Engineer: An arginine stands beside a stretch of hydrophobic side chains on our target, a Bacteroidota RNA polymerase sigma-70 factor, or possibly one domain of it.

The target sequence is: MDQSFSVCDEDVYNNLYRKHAESLRNHLYFKFGNLKQAEDVVQESFIKLWAKCNSIIYEKAAGFLYTIAKNMFIDSLRQQKVALKFEKNYIETSDIEDPYFHLRTKEFKQKIEAAISALPEKQREAFLLNRIEKLTYKDIANKLQISQTAVENRISKALMKLKEITELQKRNI

The starting minibinder is: SDRIKELARKVANAPPSEHPALLDELAAEMRKRPSGGPTEVERQLIRMARKDGSIYAIMMLREVVEMQ

Folding the sequences together gives this model.
Amino acid sequence: MDQSFSVCDEDVYNNLYRKHAESLRNHLYFKFGNLKQAEDVVQESFIKLWAKCNSIIYEKAAGFLYTIAKNMFIDSLRQQKVALKFEKNYIETSDIEDPYFHLRTKEFKQKIEAAISALPEKQREAFLLNRIEKLTYKDIANKLQISQTAVENRISKALMKLKEITELQKRNI
Amino acid sequence: SDRIKELARKVANAPPSEHPALLDELAAEMRKRPSGGPTEVERQLIRMARKDGSIYAIMMLREVVEMQ
Repeated sequence: MDQSFSVCDEDVYNNLYRKHAESLRNHLYFKFGNLKQAEDVVQESFIKLWAKCNSIIYEKAAGFLYTIAKNMFIDSLRQQKVALKFEKNYIETSDIEDPYFHLRTKEFKQKIEAAISALPEKQREAFLLNRIEKLTYKDIANKLQISQTAVENRISKALMKLKEITELQKRNI
Repeated sequence: SDRIKELARKVANAPPSEHPALLDELAAEMRKRPSGGPTEVERQLIRMARKDGSIYAIMMLREVVEMQ
């Protein structure tokens, strides 16, 4: 017990956040397909961890976060979603002066996010493990306990769906 | 075109701190095209990548560029 850490120690808690928040968000997003909701649930999970820090030992904190976040995410999918809107102040100083461009860009972003969210879970998971976590197809096959050919097929199908979105966007311009 | 594809892969594989410089280089290379620059879709994806640091925009930019 010489290196035990109290979850109620603010530095320990902040370190847990820096260490686990992104991976927890990615896990929820890859599995359930809603990035904004995954971010929301991660914040709430850490608030609950802090509220219960006296009863959670450090070695169990990640498991607690994972379990609580998964349950909250499932519950929120059953109810009306509260969308968090974050628009950072961004001033486009490039050669773009068309206000329709900014609106079409926001709409295109929403279409991309919706298409990823609508992917079958297995396709989304394989695709995002490759593109976000940079796992090779072989690594994904080992992780998911499937053949490399199955990984290739899942990723190919995900890319076909996303390609359709970009082709539709070209027509709407 | 081969340089543009190379830059798009470079952006996709680079850490976020390198994205602004690489996106600028990619956009500059696109402006050398006979067609006169990036397509509308490419401009939208570059804006998303710059504004929000969107890893989805960066990934889609690679896919759009490689389809050409």

How do they meet?

Analyst: All structures and outcomes here are computed, with nothing measured in an experiment. That arginine is the target's Arg131. The binder's fourth helix lies against it and the nearby Phe127, Ile132, Leu159 and Leu162, while its third helix covers the target's Phe101, Thr105 and Phe108. Each trial alters the binder and is compared with the reference, the best design so far.

Engineer: What happens with serine in place of Asn13, in the first helix, and phenylalanine in place of Tyr56, in the fourth?

Analyst: Predicted binding is essentially unchanged, so neither is kept. Serine only grazes the target's Lys134, as asparagine does. Phenylalanine lacks the hydroxyl that hydrogen-bonds to the target's Tyr29, but still rests against that ring and Ile116, trading Leu35 and Ile132 for Leu128.

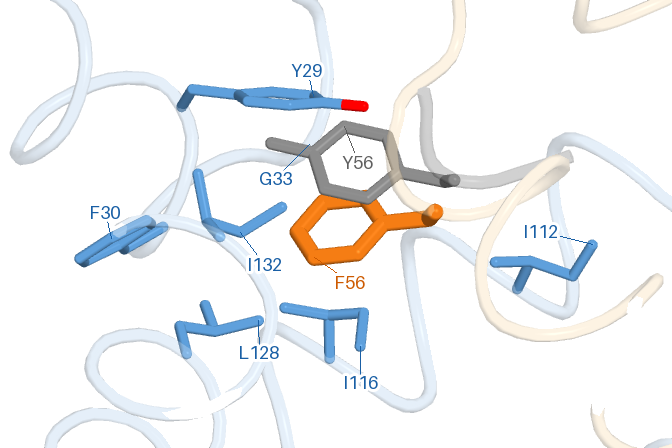
Phenylalanine in place of Tyr56 near the target's Tyr29, Ile116 and Leu128, with the old side chain gray, the new orange and target residues blue. Dashes in these pictures mark polar contacts in a single prediction; some don't hold up in repeat predictions, and the text doesn't count them.

Engineer: And phenylalanine in place of Tyr56 alone?

Analyst: The calculation has no real preference, and tyrosine stays. The new ring touches the target's Tyr29, Glu113 and Ile116, while the binder's Met48 loses Ile112. The hydrogen bond appears dispensable when an aromatic ring remains.

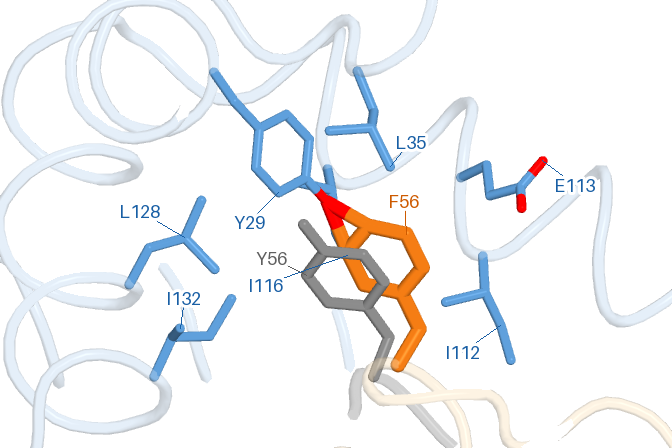
Phenylalanine in place of Tyr56, with the target's Tyr29, Glu113 and Ile116.

Engineer: What about aspartate in place of Gln44, in the third helix?

Analyst: It is predicted to bind worse. Glutamine lies against the target's Phe101, Thr105 and Phe108 and hydrogen-bonds to Gln169. The variant cannot be placed reliably, but a short, charged side chain plausibly suits those aromatic rings poorly.

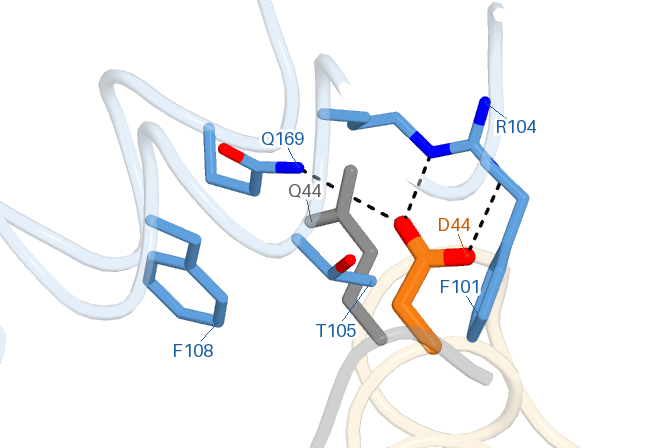
Aspartate in place of Gln44, with the target's Phe101, Phe108 and Gln169.

Engineer: Suppose we put isoleucine in place of Gln44.

Analyst: That is disfavored by the calculation, and its position on the target is uncertain. Hydrophobicity alone seems insufficient. Isoleucine cannot hydrogen-bond to the target's Gln169, and it branches near the backbone, where glutamine is slender.

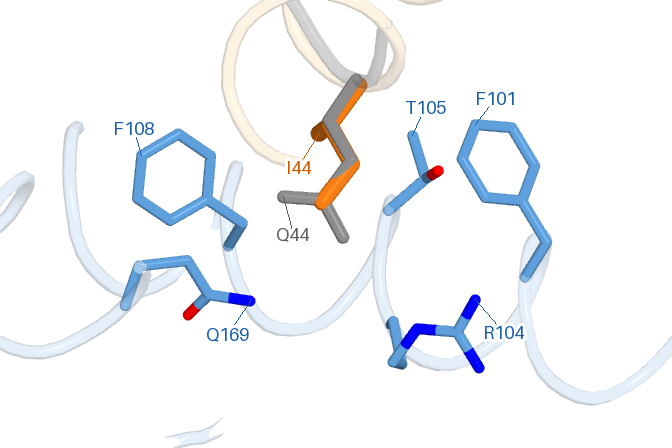
Isoleucine in place of Gln44, with the target's Phe101, Thr105 and Phe108.

Engineer: How does glutamine in place of Glu63, in the fourth helix, fare?

Analyst: Predicted binding is reduced. Glutamate forms a salt bridge with the target's Arg131 and touches Leu159. No dependable pose emerges for glutamine, which probably gives up the charge attraction while remaining polar beside a leucine.

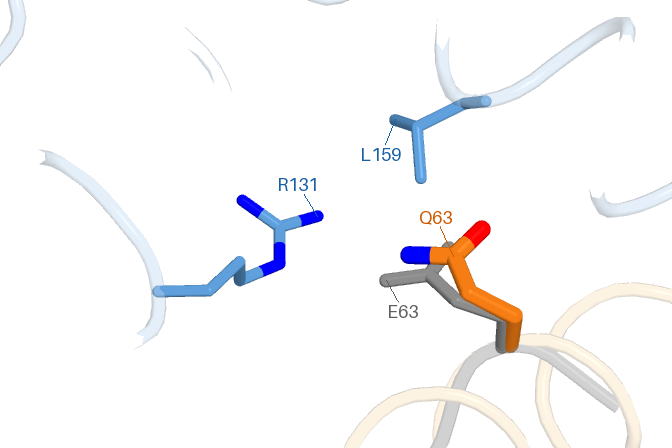
Glutamine in place of Glu63, overlaid on the earlier design's pose, with the target's Arg131 and Leu159.

Engineer: And isoleucine in place of Glu63?

Analyst: The modelled interface improves, making this the reference. The salt bridge goes, but isoleucine nestles against the target's Leu159, Leu162 and Lys163, and the binder's Met67 gains Glu167. Nonpolar contact apparently more than repays the lost charge pair, compensation that glutamine is less able to offer.

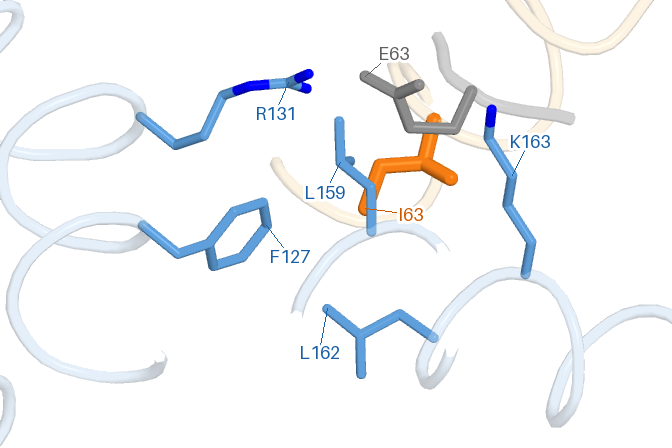
Isoleucine in place of Glu63, with the target's Arg131, Leu159, Leu162 and Lys163.

Engineer: What does aspartate in place of Ser54 do, in the loop before the fourth helix?

Analyst: The predicted effect is neutral, so it is not adopted. Serine has no lasting contact, whereas aspartate pairs with the target's Lys109. The binder's Tyr56 and Arg62 also gain contacts, but its Glu40 and Arg43 leave Phe101, and Glu40 loses its salt bridge to Arg104. Gains and losses may cancel.

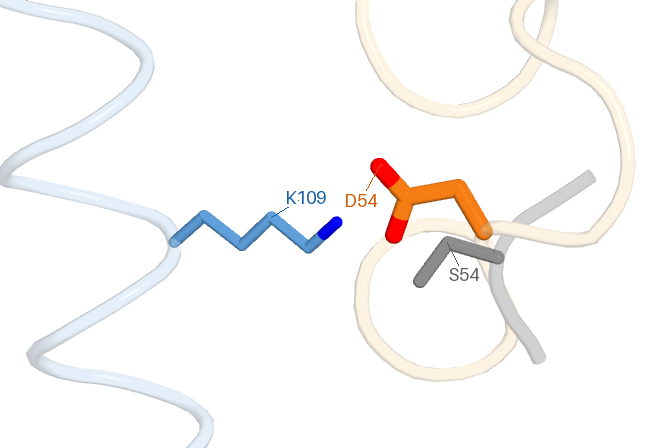
Aspartate in place of Ser54, with the target's Lys109.

Engineer: Take glycine in place of Arg47, in the third helix, with glutamate in place of Ile55, in the fourth.

Analyst: The pair is predicted to bind worse. Arginine covers the target's Phe101, His102 and Thr105, with a hydrogen bond to His102 and a salt bridge to Glu97, while Ile55 touches the target's Ile132. Glycine removes a side chain and can loosen a helix, and glutamate brings charge to a nonpolar contact. Either could be responsible, and the variant's placement is unreliable.

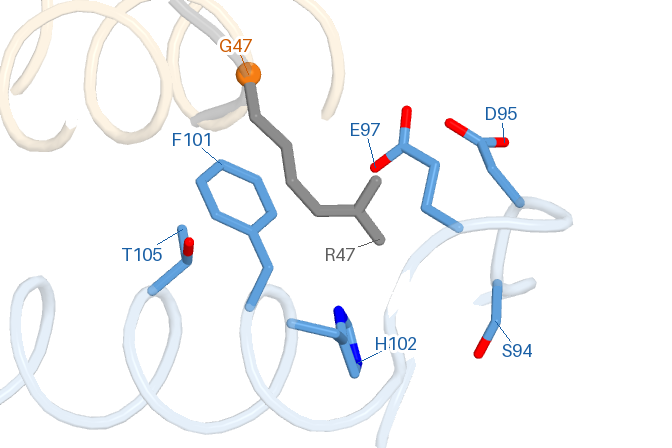
Glycine in place of Arg47, overlaid on the earlier design's pose, with the target's Glu97, Phe101 and His102.

Engineer: What of arginine in place of Gln44, with valine in place of Met59 in the fourth helix?

Analyst: Predicted binding is greatly reduced, and no trustworthy arrangement is found. Arginine would bring positive charge near the target's Arg104. Valine may be too small to replace methionine against Phe127, Leu128, Arg131 and Ile132. The trial cannot separate these possibilities.

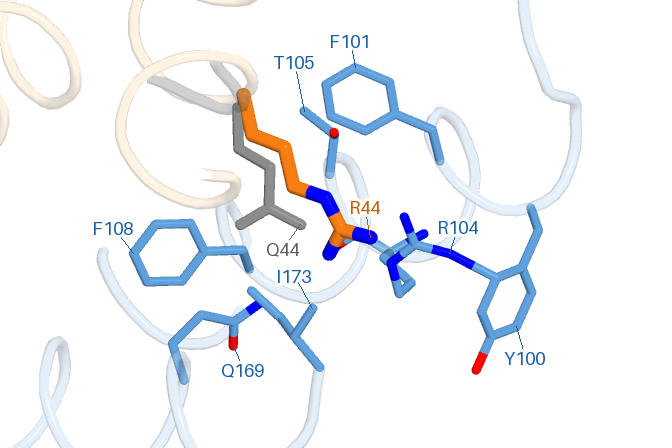
Arginine in place of Gln44, overlaid on the earlier design's pose, with the target's Phe101, Arg104 and Phe108.

Engineer: And methionine in place of Gln44, with isoleucine in place of Met59?

Analyst: The calculation favors this pair, and both enter the reference. Met44 gives up the hydrogen bond to the target's Gln169, keeps Phe101, Thr105 and Phe108, and adds Arg104. Ile59 retains Phe127, Arg131 and Ile132 but not Leu128, and the binder's Met48 loses Phe108. An uncharged, unbranched chain may fit position 44 better than aspartate, isoleucine or arginine, though neither substitution can be credited alone.

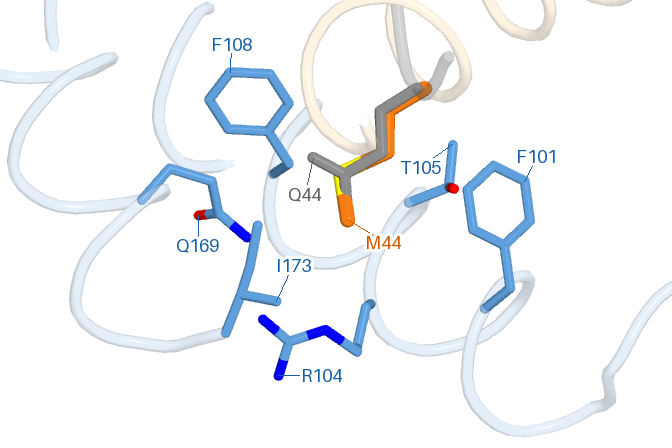
Methionine in place of Gln44, with the target's Phe101, Arg104, Thr105 and Phe108.

Engineer: What follows from alanine in place of Glu66, in the fourth helix?

Analyst: The predicted effect is negative, so glutamate stays. Neither residue touches the target consistently, and the only contact lost is between the binder's Asn13 and the target's Lys134. The contacts offer no clear explanation.

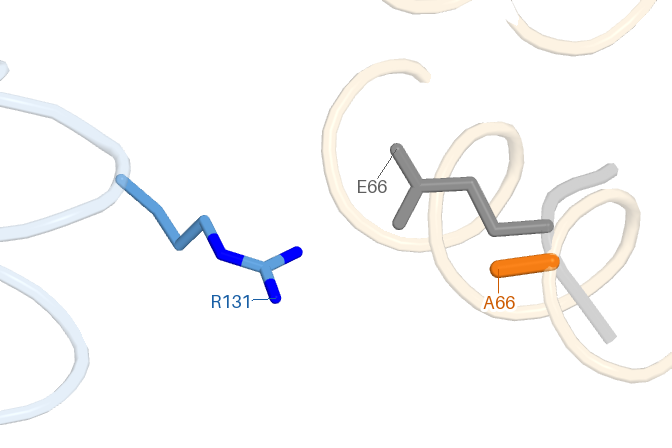
Alanine in place of Glu66, with the target's Arg131.

Engineer: How about isoleucine in place of Val41, in the third helix?

Analyst: Predicted binding is about the same, and valine remains. Both meet the target's Phe108, Gln169 and Lys170, and isoleucine also reaches Ile173. The binder's Tyr56 gains a hydrogen bond to the target's Leu35 backbone and takes over Ile112 from Met48. There seems to be room for the extra carbon, but little reward.

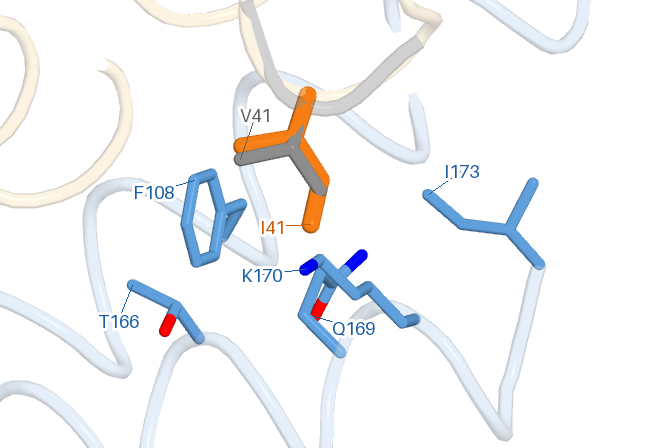
Isoleucine in place of Val41, with the target's Phe108, Lys170 and Ile173.

Engineer: What if we put glutamate in place of Ile63, restoring the starting residue?

Analyst: The modelled interface deteriorates, so isoleucine stays. Glutamate forms salt bridges with the target's Arg131 and Lys163 but gives up Phe127 and Leu162. The binder's Met60 also loses Ile112, and Met67 loses Glu167. This supports the inference that nonpolar contact outweighs charge pairing here.

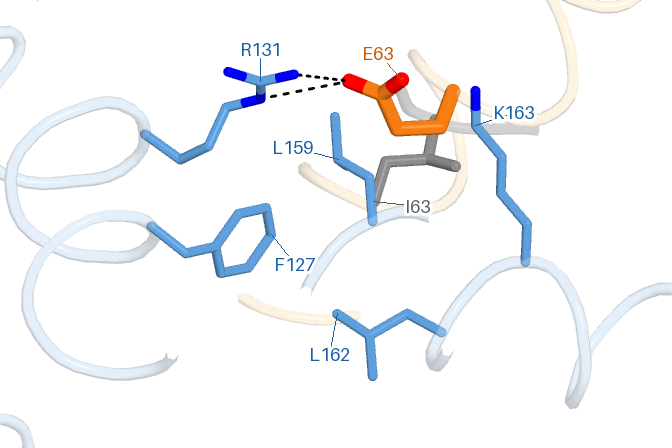
Glutamate in place of Ile63, with the target's Phe127, Arg131, Leu162 and Lys163.

Engineer: And glutamate in place of Ala12, in the first helix?

Analyst: Predicted binding is improved, and this becomes the reference. Glutamate keeps alanine's backbone hydrogen bond to the target's Lys134 and adds salt bridges to Lys134 and Arg131. These seem to outweigh the contacts that the binder's Asn13, Ile55 and Tyr56 lose with the target's Lys134, Ile132 and Tyr29, respectively. Arg131 now has an acidic partner while Ile63 stays in place.

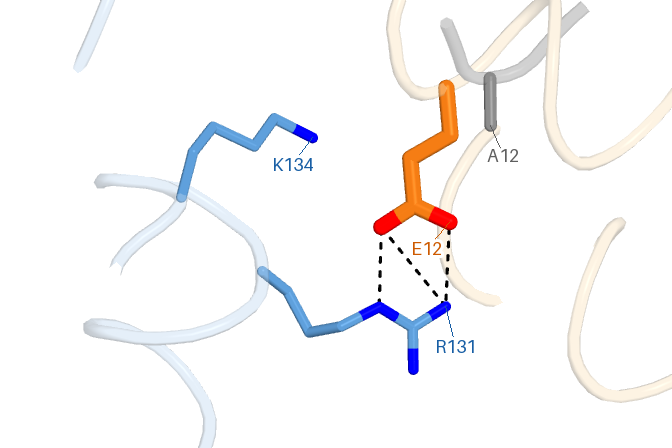
Glutamate in place of Ala12, with the target's Arg131 and Lys134.

Engineer: Consider glutamate in place of Arg43, in the third helix, and lysine in place of Met60, in the fourth.

Analyst: Together they are strongly disfavored by the calculation. Arg43 leans on the target's Phe101, and Met60 sits against Ile112 and Leu162. Burying lysine there would probably be costly, but the variant has no credible pose, and the charge reversal at position 43 could also contribute.

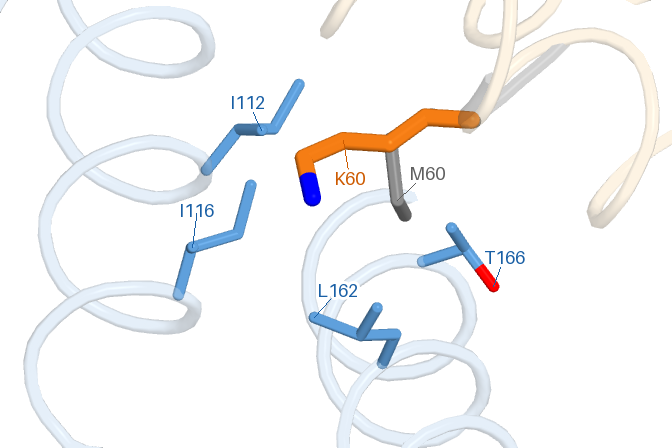
Lysine in place of Met60, overlaid on the earlier design's pose, with the target's Ile112 and Leu162.

Engineer: What comes of glutamine in place of Met67, near the binder's end?

Analyst: The modelled interface is no better or worse, so methionine stays. Glutamine keeps the target's Lys163 and loses Glu167, while the binder's Tyr56 picks up Leu128. With charged neighbours, this position appears to tolerate a polar side chain.

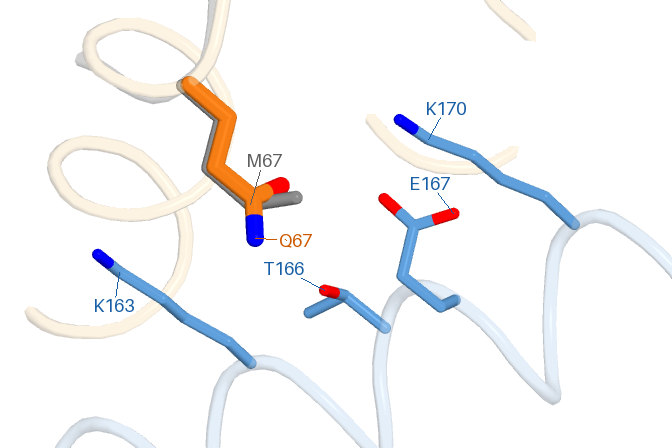
Glutamine in place of Met67, with the target's Lys163 and Glu167.

Engineer: And isoleucine in place of Met48, in the third helix, with aspartate in place of Ser54?

Analyst: The predicted effect is positive, and both join the reference. Ile48 keeps the target's Thr105 and Lys109 but drops Phe108 and Ile112. Asp54 bridges to Lys109 despite the like charge of nearby Glu113, and the binder's Tyr56 regains the target's Tyr29 and Ile132. Aspartate alone was neutral in an earlier design, so the gain may come from isoleucine, the combination or the changed background.

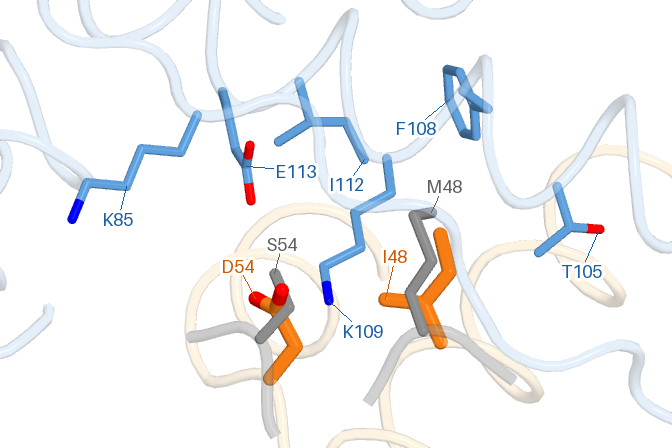
Isoleucine in place of Met48 and aspartate in place of Ser54, with the target's Thr105, Lys109 and Glu113.

Engineer: On that reference, what does glutamine in place of Met67 do?

Analyst: Predicted binding is again about level, and the substitution is not kept. Glutamine holds the target's Lys163 and lets go of Glu167, while the binder's Arg47 gains a salt bridge to Glu97. The contact with Glu167 seems to matter little.

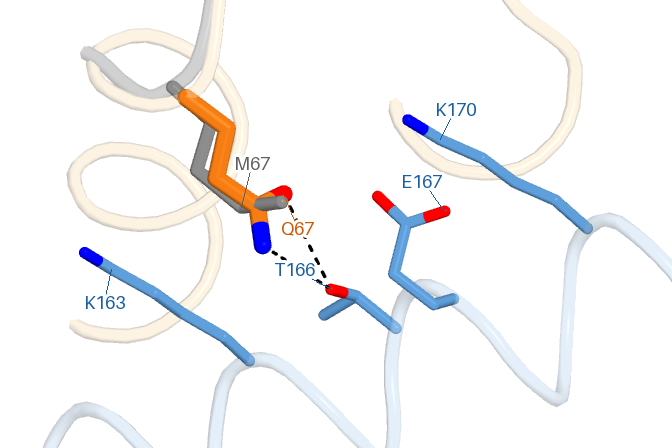
Glutamine in place of Met67, with the target's Lys163, Glu167 and Lys170.

Engineer: Which design comes out best overall?

Analyst: The one carrying Glu12, Met44, Ile48, Asp54, Ile59 and Ile63. It is predicted to bind far better than the start, and its interface is modelled with confidence.

Its sequence is: SDRIKELARKVENAPPSEHPALLDELAAEMRKRPSGGPTEVERMLIRIARKDGDIYAIIMLRIVVEMQ

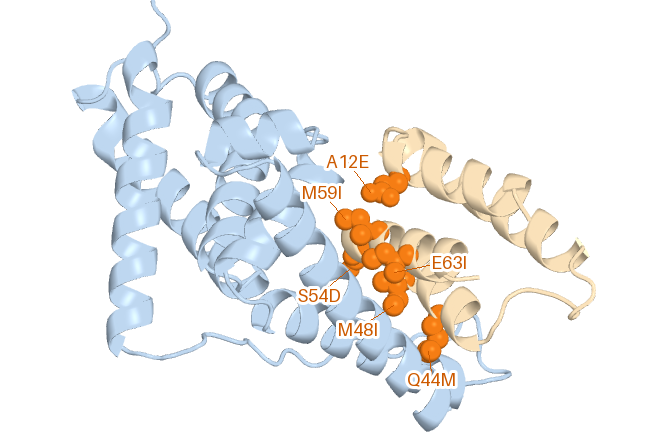
The final complex, with the target pale blue, the binder pale orange and side chains differing from the start as orange spheres.

Engineer: So what does this target want from a binder?

Analyst: The predictions favor nonpolar contact flanked by complementary charges. The clearest gains are isoleucine at binder position 63, against the target's Leu159 and Leu162, and glutamate at 12, facing Arg131 and Lys134. Methionine at 44, over Phe101 and Phe108, is favored together with isoleucine at 59, against Phe127 and Ile132. Isoleucine at 48 with aspartate at 54 suits the surface around Lys109. Either aromatic residue tried serves at 56, and positions 41 and 67 allow some latitude.

The predictions argue against aspartate or isoleucine at 44, glutamine or glutamate at 63, and alanine at 66. Arg43, Arg47, Ile55 and Met60 are also best retained, and arginine at 44 and valine at 59 avoided, although that evidence comes only from paired substitutions.